Researcher: The target is a protein-tyrosine phosphatase family protein from Planococcaceae, with this sequence: MGYDELVKGRIYLGGAADAQEVVDNENIDIVYDVRVNSVQDAEVPACPIVHAAIVERHLADSIEAGATSIKEAYESGRNIFIHCGSGNGRASVMATAVLLELGLANDLESAEQMVKEVRQSANIRPNMHEALEKLYK

The starting design is a 79-residue minibinder: MKGVRAEIVKRLGPDRYIVRVTFFPEGAPTPFPPIHFPVFMEEPGSDEELLAQVLRERRREIEEQLRRLSEAERRRLRR

Co-folded model of the target and the binder:
């Protein structure tokens, strides 16, 4: 399992197991963990980790909050890693939202395609896709 | 709470808000990028009461985040 580059030099996504490798090999300034329950005693890479959980009972609200946080970090010049457990679900959802918040994709379908192109294992489930539609359509 | 500032940045409904927390880590020359999180609170009262309750209820999480950010900044500055 590995990480993928979504925005060249700026935004990466992957699974929890990829965090040390991406921080070691790329210029990552901040990590966003979008899991509901993060591992409290996980080794800290050499950069800040922010818990921006995508919460099942509040999918649209939590996606919007996390994407806004990542947008502000990106605009401040920070390079970002977004992860969940496997990197295929919540991380892909958040990456899609971030592309839209930054204006790097013009619509939801284009944003989803951009994520799928760099991470072919991405799998956005219907309930989360519905949440993205509420936010961006 | 020392080292953070909170504000309501969006009202999504009568009991749903987005709150922005700006962290001022010890030793950092500038604040870290703010963290936004959803807040669900029936009858929140005034904005000040809402924010005070958020900081109180999430105190452990916010203090831990501030500590992690402060440690990371100290390591970065030593590099």
């Amino acid at each position: 399992m590995g990480y993928d580059e979504l925005v060249k030099g700026r935004i990466y996504l992957g699974g929890a197991a990829d965090a040390q490798e991406v921080v070691d090999n790329e210029n990552i300034d901040i990590v966003y963990d979008v899991r509901v329950n993060s591992v409290q005693d996980a080794e800290v890479p050499a950069c800040p980790i922010v818990h921006a959980a995508i919460v099942e009972r509040h999918l649209a609200d939590s996606i919007e909050a996390g994407a806004t946080s990542i947008k502000e970090a990106y605009e401040s010049g920070r390079n970002i890693f977004i992860h969940c457990g496997s990197g295929n679900g919540r991380a892909s959802v958040m990456a899609t939202a971030v592309l839209l918040e930054l204006g790097l994709a013009n619509d939801l379908e284009s944003a989803e395609q951009m994520v799928k192109e760099v991470r072919q294992s991405a799998n956005i489930r219907p309930n989360m896709h519905e949440a993205l539609e509420k936010l961006y359509k | 709470m020392k080292g953070v500032r909170a504000e309501i940045v969006k009202r999504l409904g009568p009991d749903r808000y987005i709150v922005r927390v700006t962290f001022f880590p010890e030793g950092a020359p500038t604040p870290f990028p703010p963290i936004h999180f959803p807040v669900f609170m029936e009858e929140p009262g005034s904005d000040e009461e809402l924010l005070a309750q958020v900081l109180r209820e999430r105190r452990r999480e916010i203090e831990e985040q501030l500590r992690r950010l402060s440690e990371a900044e100290r390591r970065r500055l030593r590099r």

Where do they meet?

Modeller: The binder's three strands face a target helix carrying D61, E64, A65, T68, S69 and E72, a surface of acidic groups and small side chains. The binder's own helix lies beside target P48 and the strand running from I49 to H51. Binder R16 and R20 form salt bridges with target D61 and E72, and binder K10 forms one with target E64. The structures and the effects on binding are all computed estimates, untested by experiment.

Researcher: The first trial is F40V+E73R, in the binder's third strand and helix. How does it compare with the start?

Modeller: Predicted affinity is higher, so this becomes the current lead. F40 rests against target H58 and D61, whereas the smaller valine only grazes D61. Position 73 has no lasting contact as either residue. Elsewhere, binder K10 gains a hydrogen bond to target T68 and a salt bridge to target E101, while binder L12 and P33 lose some packing. A more positive binder may suit this acidic target, but neither substitution can be credited separately.

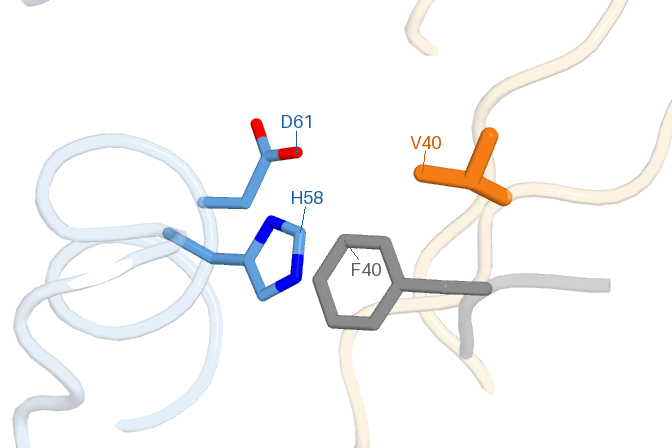
F40V near target H58 and D61, with the old side chain gray, the new one orange and target residues blue. Throughout, dashed lines are the polar contacts of just the one model drawn; the text goes by what most predictions agree on, which may be fewer bonds.

Researcher: What about F32L, in a binder loop?

Modeller: It outperforms the current lead in silico and is carried forward. Neither the phenylalanine nor the leucine keeps a steady contact with the target here. Binder A72 regains its packing against target P48, so a smaller loop residue may let the helix settle differently, though the contacts offer no direct explanation.

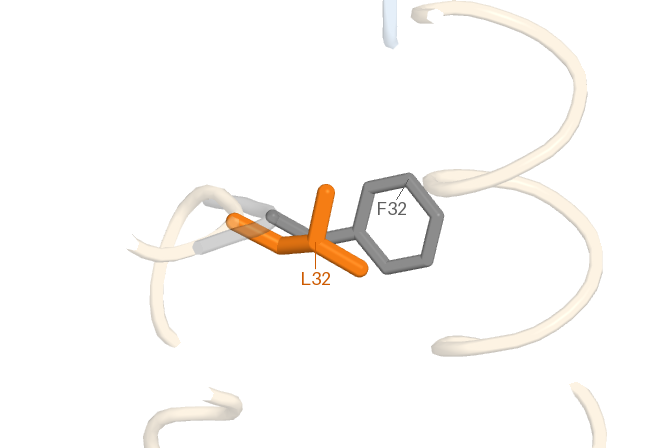
F32L, with no target residue close enough to be drawn.

Researcher: How does R16Q, in the second strand, fare?

Modeller: Predicted affinity is much lower. R16 forms a salt bridge with target D61, and with glutamine the binder has no reliable placement. Glutamine is polar but shorter and uncharged, which suggests that this aspartate needs a positive partner with enough reach.

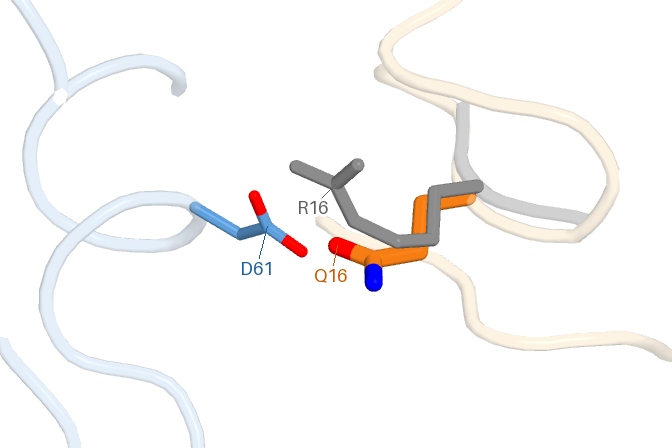
R16Q overlaid on the earlier pose, beside target D61.

Researcher: And I18H+R79Q, in the second strand and at the C-terminus?

Modeller: The pair is predicted to be beneficial and joins the current lead. I18 lies against target E64 and A65. Histidine keeps that packing, extends it to target T68 and hydrogen-bonds to E64, as a ring with polar nitrogens can. Meanwhile binder K10 loses its contacts with both E64 and T68. Q79 brushes target A46, where the arginine had no steady partner. The histidine is a plausible contributor, but the gain belongs to the pair.

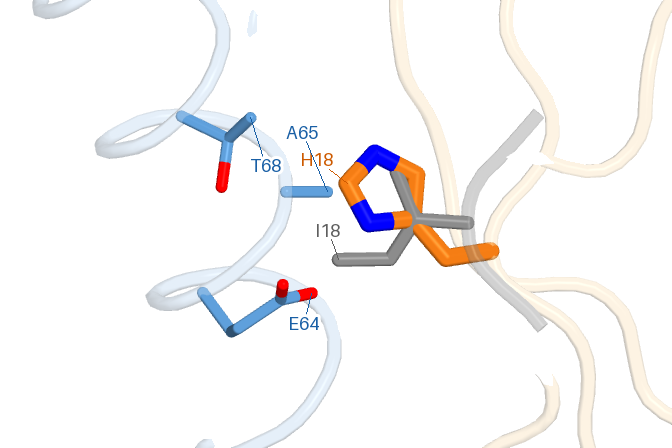
I18H with target E64, A65 and T68.

Researcher: What happens with F37L+R75A, in the third strand and the helix?

Modeller: It underperforms badly in silico. F37 lightly touches target A65, R75 skims target V44 and P45, and neither shorter replacement maintains a contact. Such slight losses hardly explain the drop. The larger side chains may help support the binder's own structure.

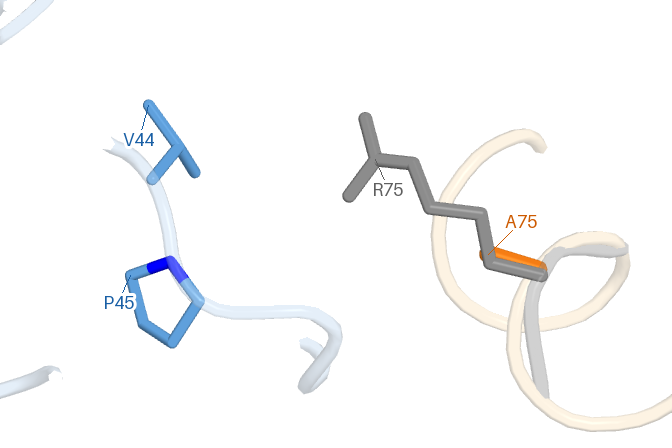
R75A near target V44 and P45.

Researcher: Next is R5K+Y17W, in the first and second strands.

Modeller: That is predicted to be strongly deleterious, although neither position holds a target contact before or after. Binder H18 loses its hydrogen bond to target E64 and its packing against E64 and A65. Binder K10 pairs with E64 again, and binder P33 gains packing against target A73 and R78. One possibility is that the bulkier tryptophan disturbs the sheet next to H18, but the lysine could also contribute.

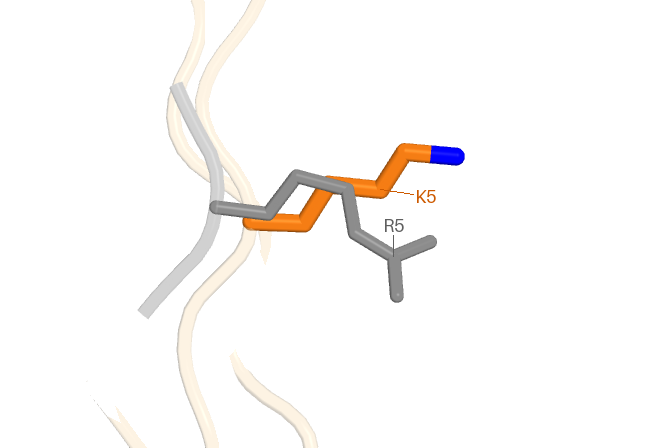
R5K, with no target residue near enough to appear.

Researcher: What does H18I+L66F do, restoring the isoleucine and altering the helix?

Modeller: Predicted affinity is essentially unchanged, and the current lead stays. Isoleucine still lies against target E64 and A65 but gives up the hydrogen bond and the contact with target T68. Binder K10 resumes its interactions with E64 and T68, while binder L12 and A72 lose packing. Position 66 stays off the target. H18 and K10 may be alternative ways to serve the same polar patch, though L66F complicates the comparison.

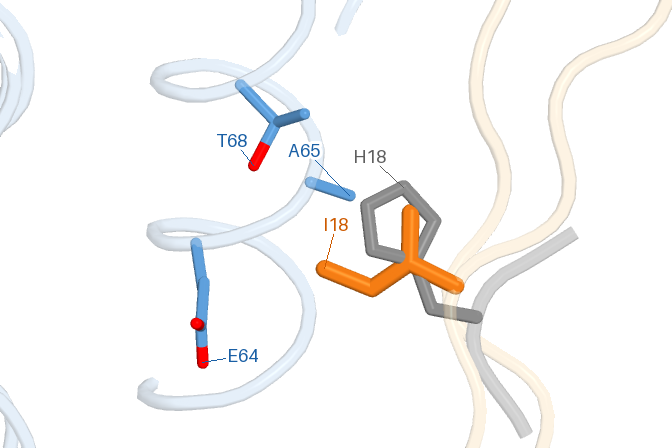
H18I with target E64, A65 and T68.

Researcher: How about R20H+P33E, in the second strand and a loop?

Modeller: Predicted affinity falls sharply. In the current lead, R20 forms a salt bridge with target E72 and P33 sits against target I30. The variant yields no dependable complex. Histidine is short and mostly neutral, while glutamate replaces a rigid, nonpolar ring with a flexible acid, so either could be responsible.

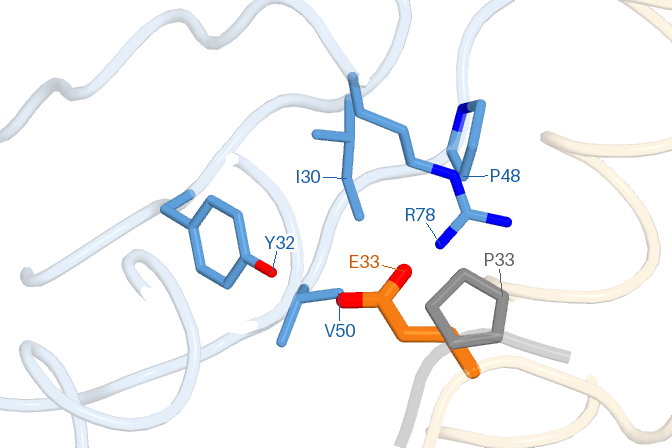
P33E overlaid on the earlier pose, near target I30, P48, V50 and R78.

Researcher: And Q65K, in the binder's helix?

Modeller: The variant underperforms by a wide margin in silico. Q65 hydrogen-bonds to the backbone of target I49 and H51, and the lysine version has no well-defined position on the target. A glutamine amide can both donate and accept hydrogen bonds, which suits an exposed strand edge. Lysine can only donate, and probably fits that backbone poorly.

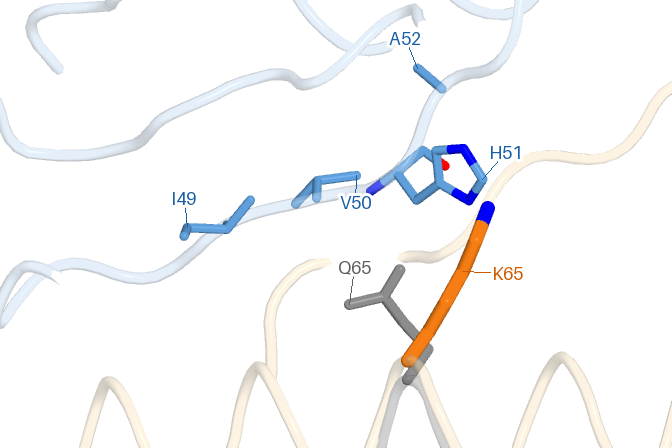
Q65K overlaid on the earlier pose, beside target I49 through A52.

Researcher: What is the effect of H36F, in the third strand?

Modeller: It is predicted to be highly deleterious. H36 nestles against target A65 and S69 and hydrogen-bonds to target E72. With phenylalanine, the binding arrangement becomes uncertain. The new ring is larger and has no polar atoms, so aromatic character alone appears insufficient here.

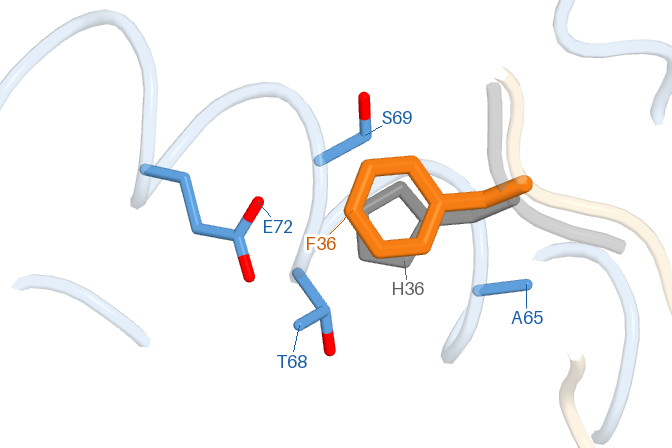
H36F overlaid on the earlier pose, with target A65, T68, S69 and E72.

Researcher: Take H18R+Q79M, in the second strand and at the C-terminus.

Modeller: Predicted affinity is far lower. H18 fits against target E64, A65 and T68, and Q79 just reaches target A46, but the variant cannot be placed with confidence. Arginine might seem a natural partner for E64, yet it may be too long for a spot that accommodates histidine or isoleucine. The methionine's share is unresolved.

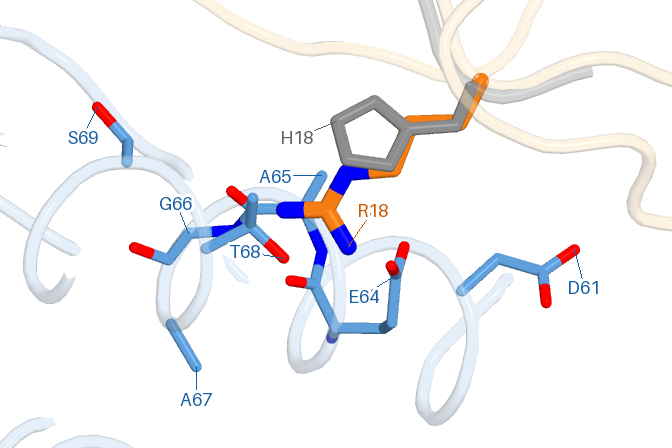
H18R overlaid on the earlier pose, near target D61, E64, A65 and T68.

Researcher: What about H36L+P38S, both in the third strand?

Modeller: Together they underperform severely in silico, leaving no trustworthy complex. Leucine cannot reproduce the hydrogen bond from H36 to target E72. Serine removes the proline ring that rests against target D61 and S62, and allows the backbone more freedom. Both could loosen this strand's fit to the target helix.

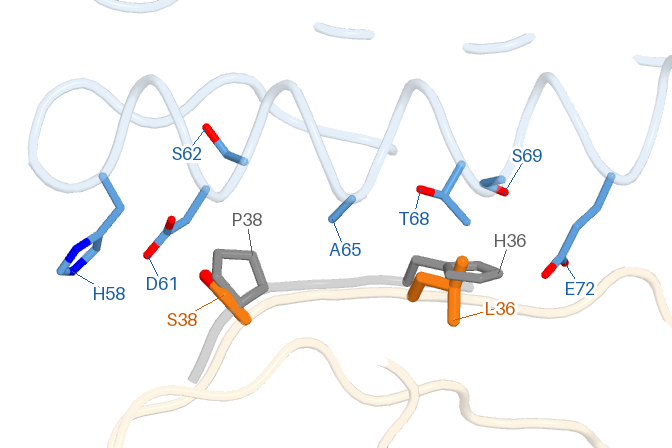
H36L+P38S overlaid on the earlier pose, along the target stretch from H58 to E72.

Researcher: How does F37W+R76K, in the third strand and the helix, compare?

Modeller: A large loss of affinity is predicted. Tryptophan keeps the faint contact with target A65 and adds another with target H51. R76 hydrogen-bonds to the backbone of target I28 and D29, whereas lysine finds no lasting partner, perhaps because it lacks arginine's reach and broad donor group. Binder H18 also loses its contacts with target E64 and A65, while binder K10 and P33 gain some. The interface seems to shift as it does with R5K+Y17W, and either substitution could be the cause.

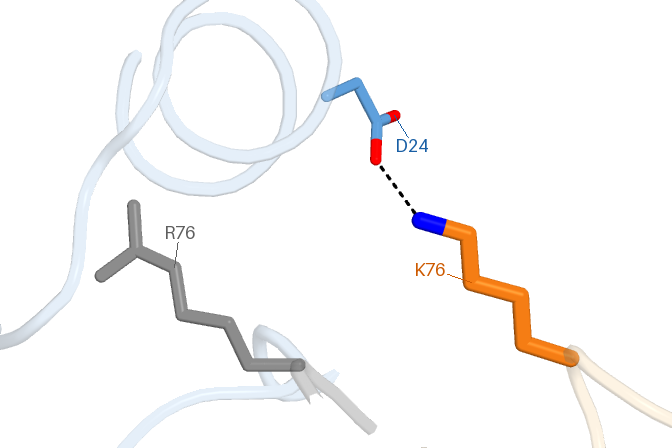
R76K near target D24, with the earlier binder overlaid on the new pose.

Researcher: And H36Y+R76L, again in the third strand and the helix?

Modeller: This combination is predicted to be very deleterious, with no settled binding arrangement. Leucine's side chain cannot make the hydrogen bonds that R76 forms with the target backbone. Tyrosine can donate a hydrogen bond, but its hydroxyl sits farther out than the H36 nitrogen that meets target E72.

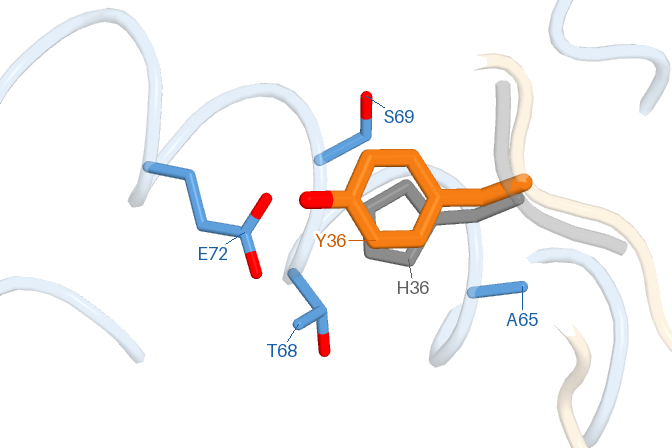
H36Y overlaid on the earlier pose, near target A65, T68, S69 and E72.

Researcher: What comes of L12F+V40A, in the first and third strands?

Modeller: It greatly underperforms the current lead in silico. L12 leans on target D61 and V40 grazes target H58, while the variant's placement is unreliable. Phenylalanine might crowd the region where binder R16 meets D61, or alanine might leave too little side chain at position 40. This trial cannot separate the two.

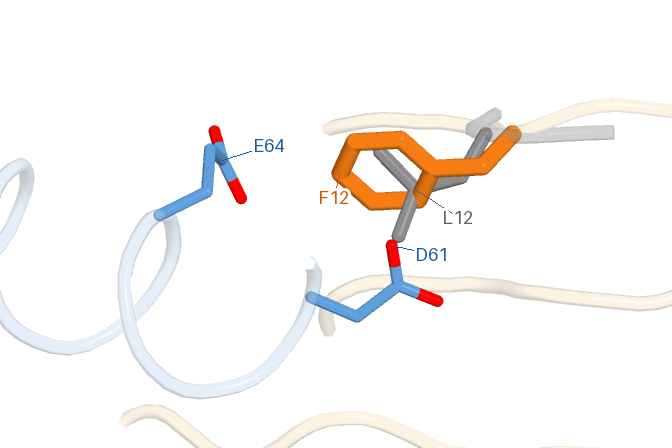
L12F overlaid on the earlier pose, beside target D61 and E64.

Researcher: What does H36Y do alone?

Modeller: Predicted affinity is much lower, so tyrosine does harm even with R76 intact. No reliable complex emerges to replace the H36 contacts with target A65, S69 and E72. Taken with the phenylalanine and leucine variants, this suggests that the position needs both a compact shape and a well-placed donor.

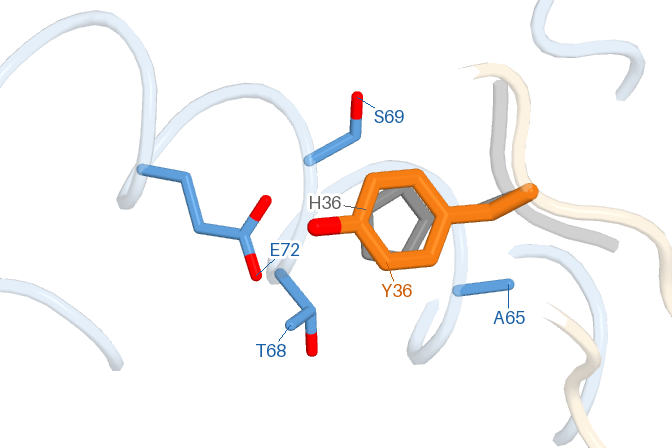
H36Y alone, overlaid on the earlier pose with target A65, T68, S69 and E72.

Researcher: And R20H by itself?

Modeller: It is predicted to be strongly deleterious, and the binder's position becomes uncertain. Histidine probably lacks the length and charge to reproduce the R20 salt bridge with target E72. This substitution could account for the R20H+P33E result, leaving the effect of P33E unknown.

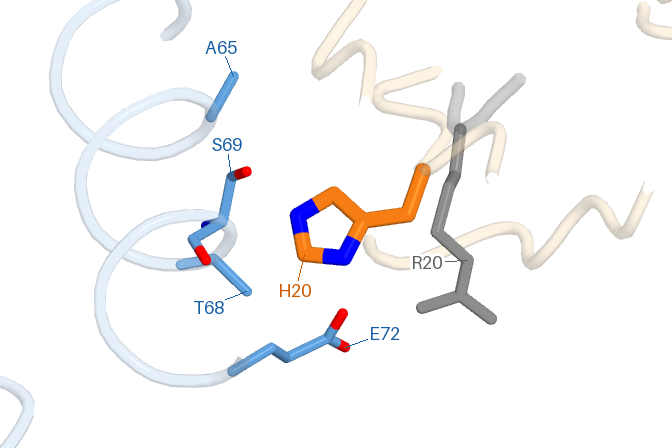
R20H with target A65, T68, S69 and E72.

Researcher: How does Q65E, in the helix, fare?

Modeller: Predicted affinity drops steeply, with no convincing placement on the target. Glutamate has nearly glutamine's shape but cannot donate a hydrogen bond to the backbone at target I49 and H51, and it adds a charge. Since lysine also does poorly, the neutral amide appears to be what suits this strand.

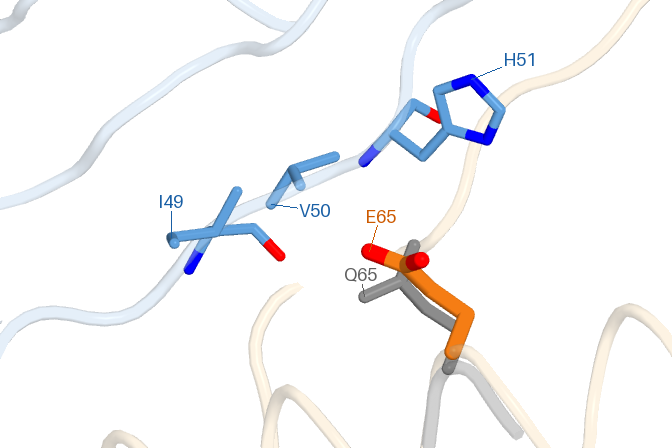
Q65E overlaid on the earlier pose, beside target I49, V50 and H51.

Researcher: What about L69V+R76Y, both in the helix?

Modeller: The pair underperforms markedly in silico and gives no dependable complex. L69 lies against target P48, and valine is shorter and less favorable in a helix. Tyrosine is unlikely to reproduce the R76 hydrogen bonds to the backbone of target I28 and D29. Either could weaken the helix's contribution.

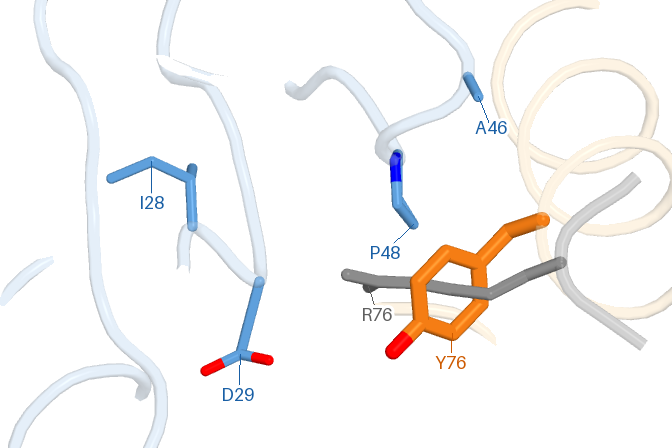
R76Y near target I28, D29, A46 and P48.

Researcher: Which design is best overall?

Modeller: The one carrying F32L+F40V+E73R+I18H+R79Q. Its predicted affinity is far higher than the starting design's, and its interface is modelled with confidence. Its sequence is: MKGVRAEIVKRLGPDRYHVRVTFFPEGAPTPLPPIHFPVVMEEPGSDEELLAQVLRERRREIEEQLRRLSEARRRRLRQ

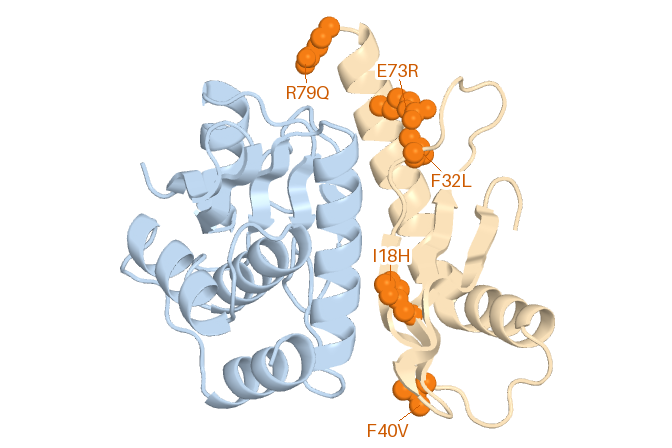
The whole final complex, with the target pale blue, the binder pale orange and side chains that differ from the start as orange spheres.

Researcher: What does this target want from a binder?

Modeller: Along the target helix, the predictions favor arginines at binder positions 16 and 20 for target D61 and E72, and a compact histidine at 36 that also reaches E72. Along the target strand, they favor a neutral glutamine at binder position 65 for the backbone of I49 and H51. Single substitutions support each of these preferences.

The remaining evidence is less direct. Binder position 18 appears to accept histidine or isoleucine against target E64 and A65. Arginine at 76 suits the backbone of target I28 and D29, though it is never changed alone. Modest nonpolar side chains complete the fit: binder L12 and P38 near target D61, binder P33 against target I30, and binder L69 and A72 against target P48. Away from direct contact, leucine is favored over phenylalanine at binder position 32.

The predictions argue against shorter, neutral replacements for the salt-bridging arginines, larger rings at 36, and either charge at 65. Extra bulk at binder positions 12, 17, 18 and 37 also deserves caution, although each of those substitutions comes paired with another.